Designing a minibinder against ubiquitin-related modifier 1

The target, ubiquitin-related modifier 1 from Sordariomycetidae: MSPDAAASSTVSQAVVPPPTAHPAATAAAAAAAATPPSEKQHAPTLGIVVEFSGGLEMLFSHQVRHQLALPNADDQGSPATIAFLIGYLCRHAMKDARRHLFVLDGHLRPGILVLINDADWELEGEEEYVIQPGDNILFVSTLHGG

The starting binder, 63 residues long: AARRRRRARAGLSREERREILIERLIRRLIDMYEDYQRDGKASREEVERQVIVIIELIIRVLR

Structure prediction before any mutation:
């Protein structure tokens, strides 16, 4: 049994999908739907720009501006939010061991400002904002609570 | 001015969002100055660097 099968139906050990109703196999979608399960196919991604300032760029190869192809969902299928992006950056873009300068206790370190398309993320839903194609996300480290 | 604030969370125009952000950035500068005066724990150089970062961000938002 492959994970692909488990992912595409809730495991079917139980036999459960009612195959009948689903001319899914049949529908034009059959072709499209027939293949989505392959983990070898690349998941859909969002083209976004991430910028760092205030010294944060040193954690990310000393590059201020990063063009990313961000997965549009996490491993559980939840939409890619700012919270997901933060974890993604730590796993895939951070090149410095000082992770605590960016994330503390599972959240963005206090004192880091976040702009989503030049608006304060507090107006957009903060870590729960669902990222859209073409978004520009800027992280700025400032002295806070000092 | 007060009416803009009442609408801060929903239905804001781009200009209103910009004004809100500028106000927050200015308040952060003020807070940094007050914390530096009160406490003095951050070095002068660090405070100055952070002030420059915030000013650059304000300039970006005003474009």
């Amino acid at each position: 049994m492959s994970p692909d099968a488990a992912a595409s139906s809730t495991v079917s050990q139980a036999v459960v999908p009612p195959p009948t109703a689903h001319p899914a196999a049949t529908a034009a979608a059959a072709a499209a739907a027939a293949t989505p399960p392959s983990e070898k196919q690349h998941a859909p991604t969002l083209g976004i720009v991430v910028e760092f300032s205030g010294g944060l760029e040193m954690l990310f190869s000393h590059q201020v501006r990063h063009q990313l192809a961000l997965p549009n969902a996490d491993d559980q299928g939840s939409p890619a939010t700012i919270a997901f992006l933060i974890g993604y950056l730590c796993r895939h873009a951070m090149k410095d061991a000082r992770r605590h300068l960016f994330v503390l206790d599972g959240h963005l370190r206090p004192g880091i400002l976040v702009l989503i398309n030049d608006a304060d993320w507090e107006l957009e839903g903060e870590e729960e904002y669902v990222i859209q194609p073409g978004d520009n996300i800027l992280f700025v480290s400032t002295l806070h609570g000092g | 001015a007060a009416r803009r604030r009442r609408r801060a969370r929903a239905g804001l125009s781009r200009e209103e969002r910009r004004e809100i952000l500028i106000e927050r950035l200015i308040r952060r500068l003020i807070d940094m100055y007050e914390d530096y005066q009160r406490d003095g724990k951050a070095s002068r150089e660090e405070v100055e660097r952070q002030v420059i970062v915030i000013i650059e961000l304000i300039i970006r938002v005003l474009r």

The site centres on the target's strand residues L113, L115, L138 and V140, bordered by acidic E51, D118, D120 and E122, helical L123, and loops carrying G54, T142 and L143. The binder meets it with two helices. All structures and outcomes here come from computer prediction, and none from a binding experiment. Every swap is in the binder, and each step is compared with the working design, the best so far.

1. Problem: What does A8I do in the binder's opening loop? Solution: It scores about level with the start and is dropped. A8 only grazes target L123, and the larger isoleucine finds no lasting contact.

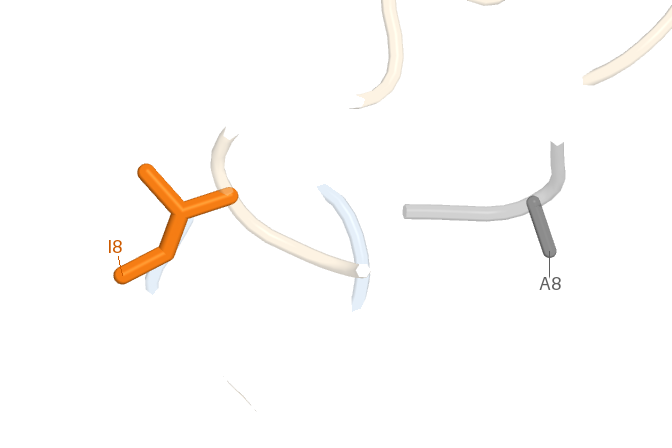
A8I, with no target residue near enough to draw; close-ups show old side chains in gray, new ones in orange and target residues in blue. In every panel, a dashed line is a polar contact in that particular model; some don't hold up in repeat predictions, and the text doesn't count them.

2. Problem: How do R24N and L25V in helix 1 fare together with R60I in helix 2? Solution: The trio scores below the working design and is discarded. Beforehand, R24 forms salt bridges with target D120 and E122, R60 with target E51 and D118, and L25 brushes target L113. Afterwards, the binder cannot be placed reliably. Losing positive charge opposite those acids is a plausible cause, but no single swap can be blamed.

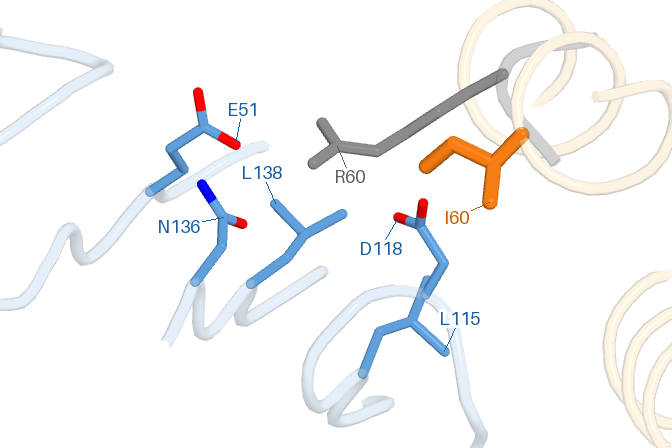
R60I beside target E51, L115, D118, N136 and L138.

3. Problem: What follows from L57F in helix 2? Solution: It is expected to reduce affinity, so leucine stays. L57 rests against target V140, whereas with phenylalanine the binder's placement becomes uncertain. The rigid ring may be too bulky for this spot on the strands.

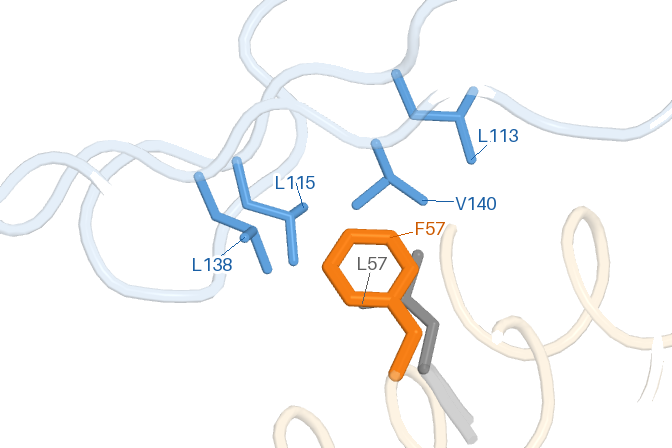
L57F with target L113, L115, L138 and V140.

4. Problem: How does R17Q in helix 1 compare? Solution: Predicted affinity hardly moves, and arginine stays. Both side chains lie against target L123, a contact that seems to need no charge.

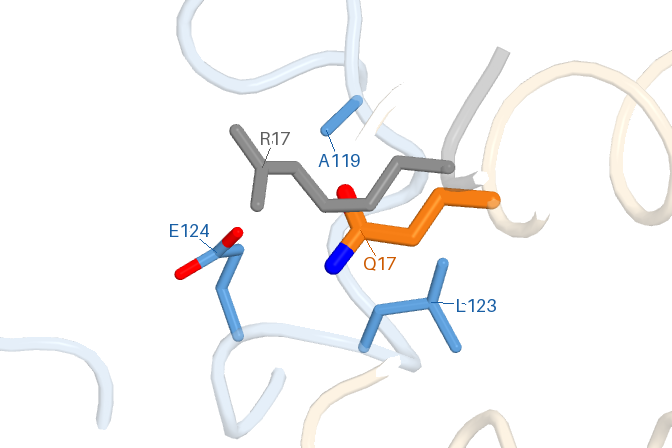
R17Q near target A119, L123 and E124.

5. Problem: What is the effect of R49F in helix 2? Solution: It scores above the working design and is carried forward. R49 has no stable partner, while F49 settles against target G54. Glycine leaves its backbone exposed, which probably gives the flat ring a surface to cover.

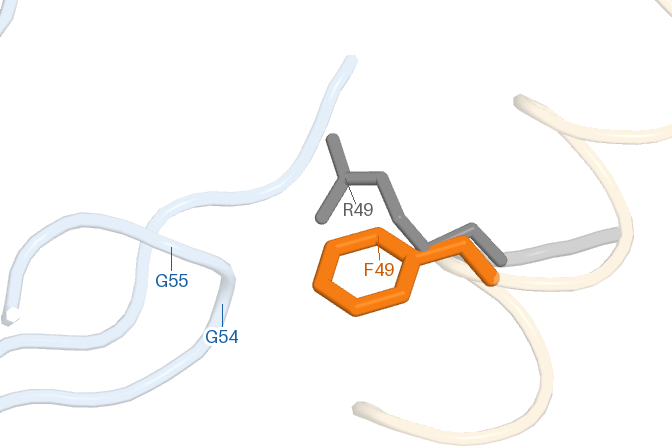
R49F next to target G54 and G55.

6. Problem: What happens with R24K in helix 1? Solution: This swap is expected to enhance affinity greatly, and it joins the working design. Lysine keeps arginine's salt bridges to target D120 and E122 and also packs against D120, which binder L21 stops touching. Its compact charged tip may fit better between the acids, though so modest a contact change does not fully explain the gain.

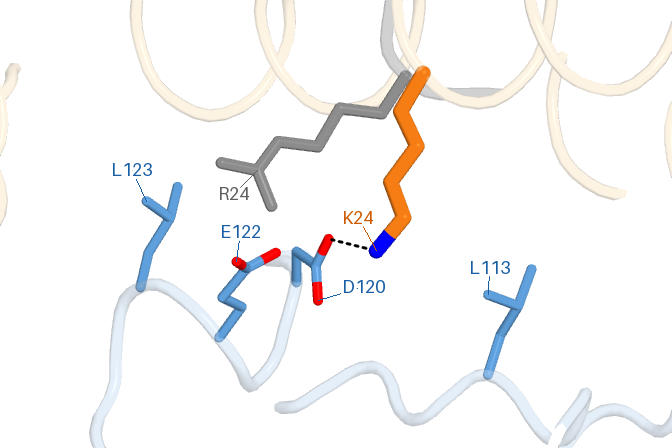
R24K among target L113, D120, E122 and L123.

7. Problem: What comes of combining A2S in the opening loop with R17K and R28M in helix 1? Solution: Together they score above the working design, and all three are kept. Position 2 stays free of the target. By now R17 touches target L123 and forms a salt bridge with E124; K17 retains both and adds packing on target A119 and E124. M28 keeps arginine's contact with target L113 and trades a hydrogen bond to T142 for packing. Closer nonpolar contact may help, but the credit cannot be divided.

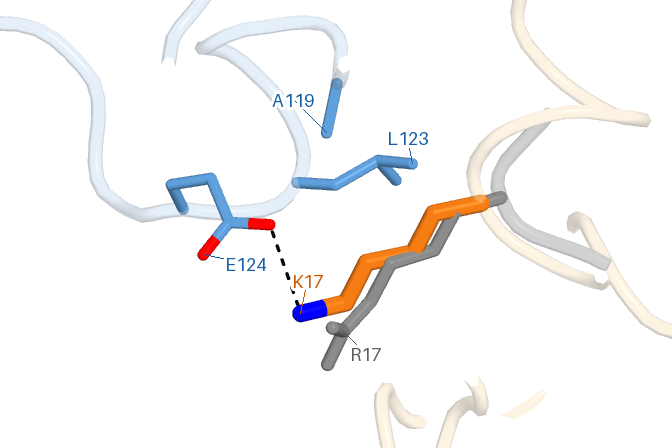
R17K alongside target A119, L123 and E124.

8. Problem: What does A1Q do at the binder's N-terminus? Solution: The result is a tie, and alanine remains. Neither residue holds on to the target.

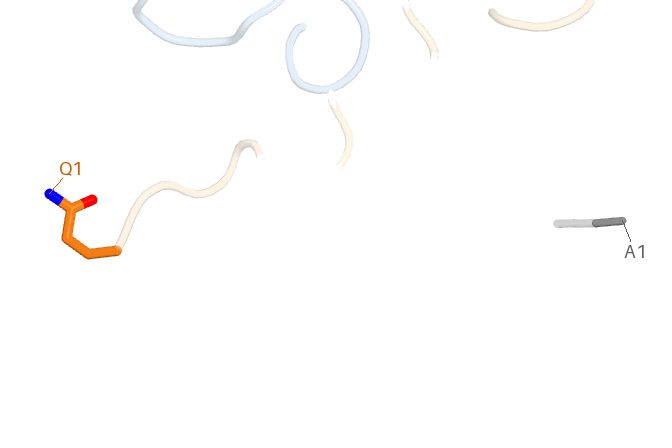
A1Q, with no target residue within drawing range.

9. Problem: How does R18K in helix 1 fare? Solution: No real change in affinity is expected, and it is set aside. Unlike position 24, this position has no steady target partner with either arginine or lysine.

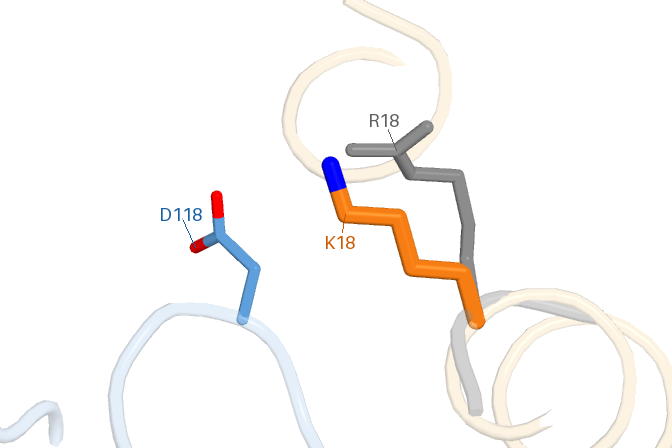
R18K with target D118.

10. Problem: What results from K17Y and L21F in helix 1 plus V47I in helix 2? Solution: The set is expected to reduce affinity and is dropped. Y17 lies on target E122 and L123, giving up lysine's contacts with A119 and E124. F21 extends leucine's contact with target L115 to L113 and D120, while position 47 stays unengaged. Elsewhere, binder R14 gains target L123, binder L57 gains target L115, and binder R63 pairs with target D118. However, binder I20 loses target L123, and binder K24 loses its salt bridge to target E122. The rings may disturb charge pairing that matters more than the added packing, though no swap is isolated.

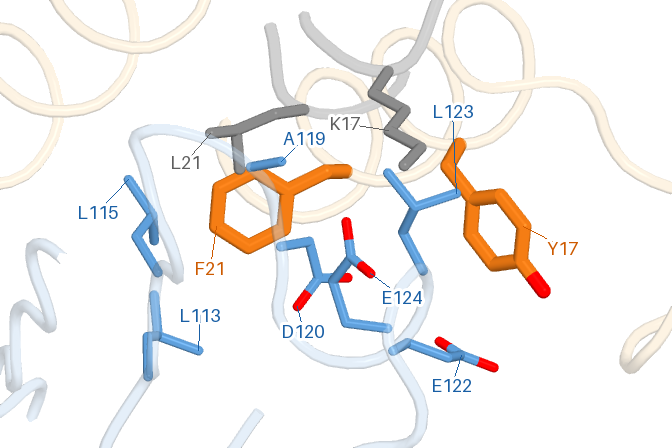
L21F and K17Y facing target L113, L115, A119, D120, E122, L123 and E124.

11. Problem: What about the loop swaps A1Q and L12Y with R18K in helix 1? Solution: The combination scores about the same as the working design, which stands. Y12 reaches target L123, which L12 does not, while positions 1 and 18 remain unattached. An extra contact from a loop need not improve the prediction.

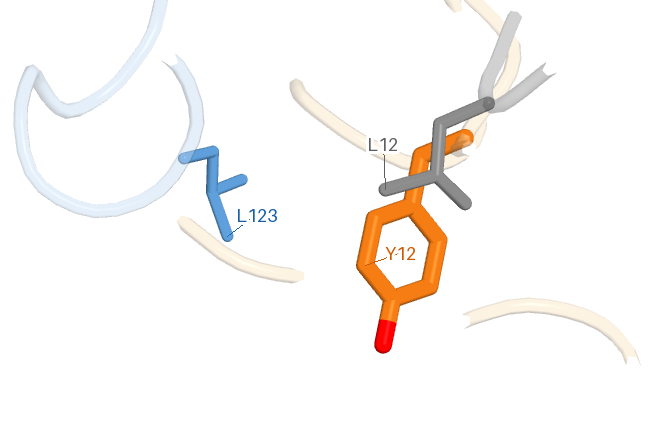
L12Y beside target L123.

12. Problem: Where does L25E in helix 1 land? Solution: It scores far below the working design and is rejected. Leucine and glutamate both merely graze target L113, so the contacts do not explain the drop. Possibly the negative charge is costly near a hydrophobic patch bordered by acids, or leucine helps support the binder's own fold.

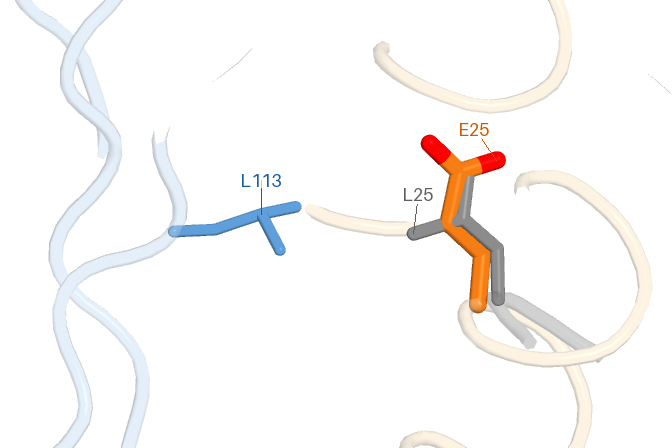
L25E near target L113.

13. Problem: What does R6A do in the opening loop? Solution: Predicted affinity holds steady, and the swap is not adopted. Neither side chain makes a lasting target contact, so this charge appears dispensable.

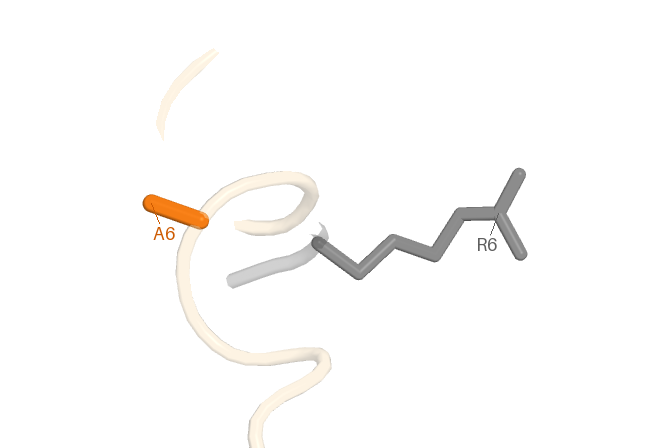
R6A, with no target residue close enough to show.

14. Problem: How does R14M in helix 1 perform with E46D and L57I in helix 2? Solution: They score on a par with the working design and are left out. M14 skims target N117, where arginine had no partner, and position 46 still just brushes target L143. I57 packs on target V140 as leucine does. Set beside L57F, this suggests that the spot accepts an aliphatic side chain of leucine's size more readily than a ring.

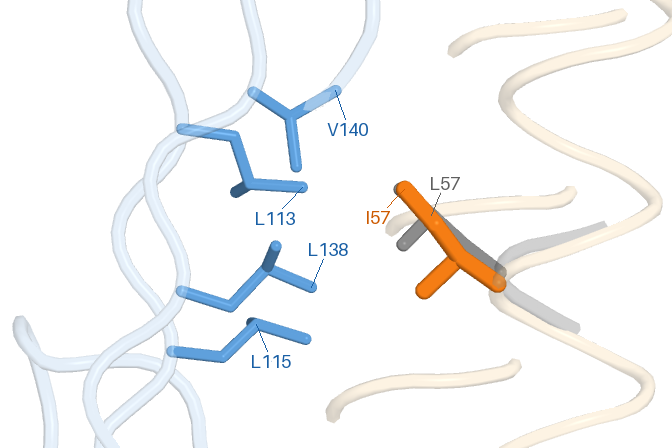
L57I with target L113, L115, L138 and V140.

15. Problem: What does E46D in helix 2 do alone? Solution: It makes no appreciable difference to the prediction, so glutamate stays. The shorter aspartate loses a faint touch on target L143 that apparently contributes little.

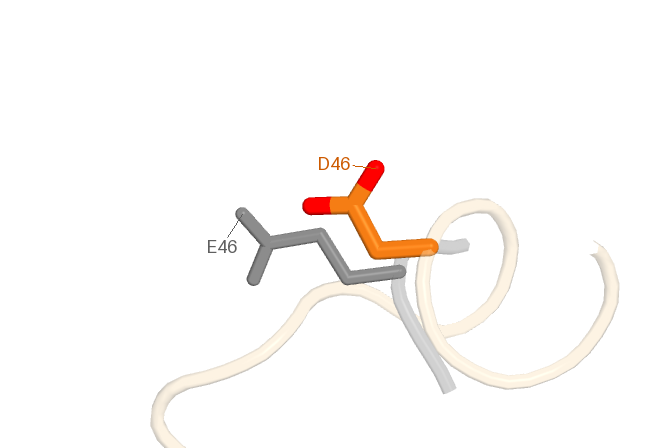
E46D, with no target residue near enough to appear.

16. Problem: What is the outcome of R60Y in helix 2? Solution: Tyrosine is expected to reduce affinity, and arginine is retained. R60 forms salt bridges with target E51 and D118, hydrogen-bonds to N136 and packs on L138. Y60 only packs against and hydrogen-bonds to target D118, although binder L57 gains target L115. A neutral ring seemingly cannot replace the charged network, which also fits the step containing R60I.

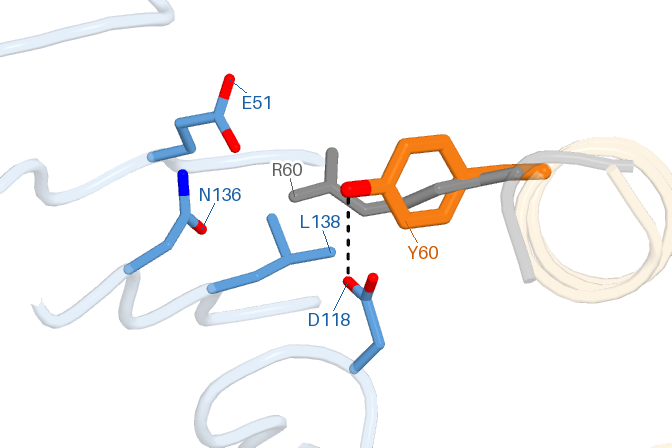
R60Y amid target E51, D118, N136 and L138.

17. Problem: How does Q50V in helix 2 compare? Solution: It scores roughly even and is not taken up. Valine keeps glutamine's packing on target T142 and L143 but loses the hydrogen bond to the L143 backbone, suggesting that this bond is optional.

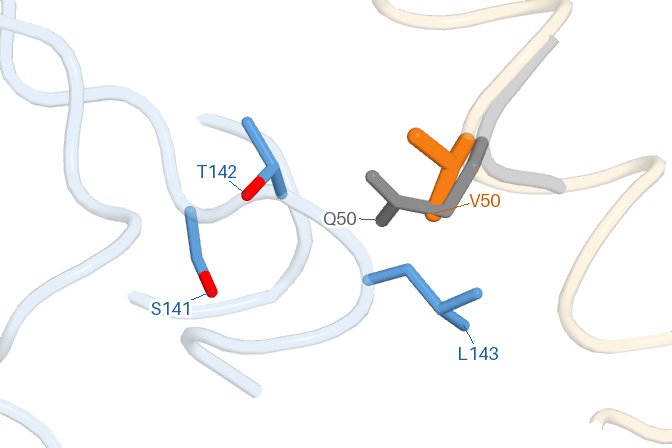
Q50V next to target S141, T142 and L143.

The best design overall comes from step 7 and carries A2S, R17K, R24K, R28M and R49F. It scores far above the start, and its interface is predicted with confidence.

The final sequence: ASRRRRRARAGLSREEKREILIEKLIRMLIDMYEDYQRDGKASREEVEFQVIVIIELIIRVLR

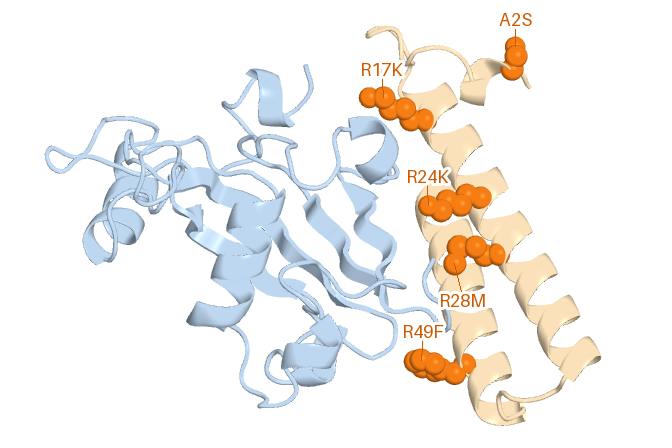
The final complex, with the target in pale blue, the binder in pale orange and side chains that differ from the start as orange spheres.

For this target, the predictions favor a nonpolar centre flanked by positive charges. At the centre, binder L21 covers target L115, binder M28 meets target L113 and T142, and leucine or perhaps isoleucine at 57 sits on target V140. Binder I20 rests on target L123, binder F49 and V53 cover target G54, and glutamine or valine at 50 packs on target T142 and L143.

At the flanks, the favored residues are lysine at 24, facing target D120 and E122, and arginine at 60, spanning target E51 and D118. Binder K17 pairs with target E124, though its benefit is seen only alongside other swaps.

The predictions argue against glutamate at 25, phenylalanine at 57 and an uncharged residue at 60, and less certainly against rings at 17 and 21 together. Swaps in the opening loop or at positions 18 and 46 show little effect.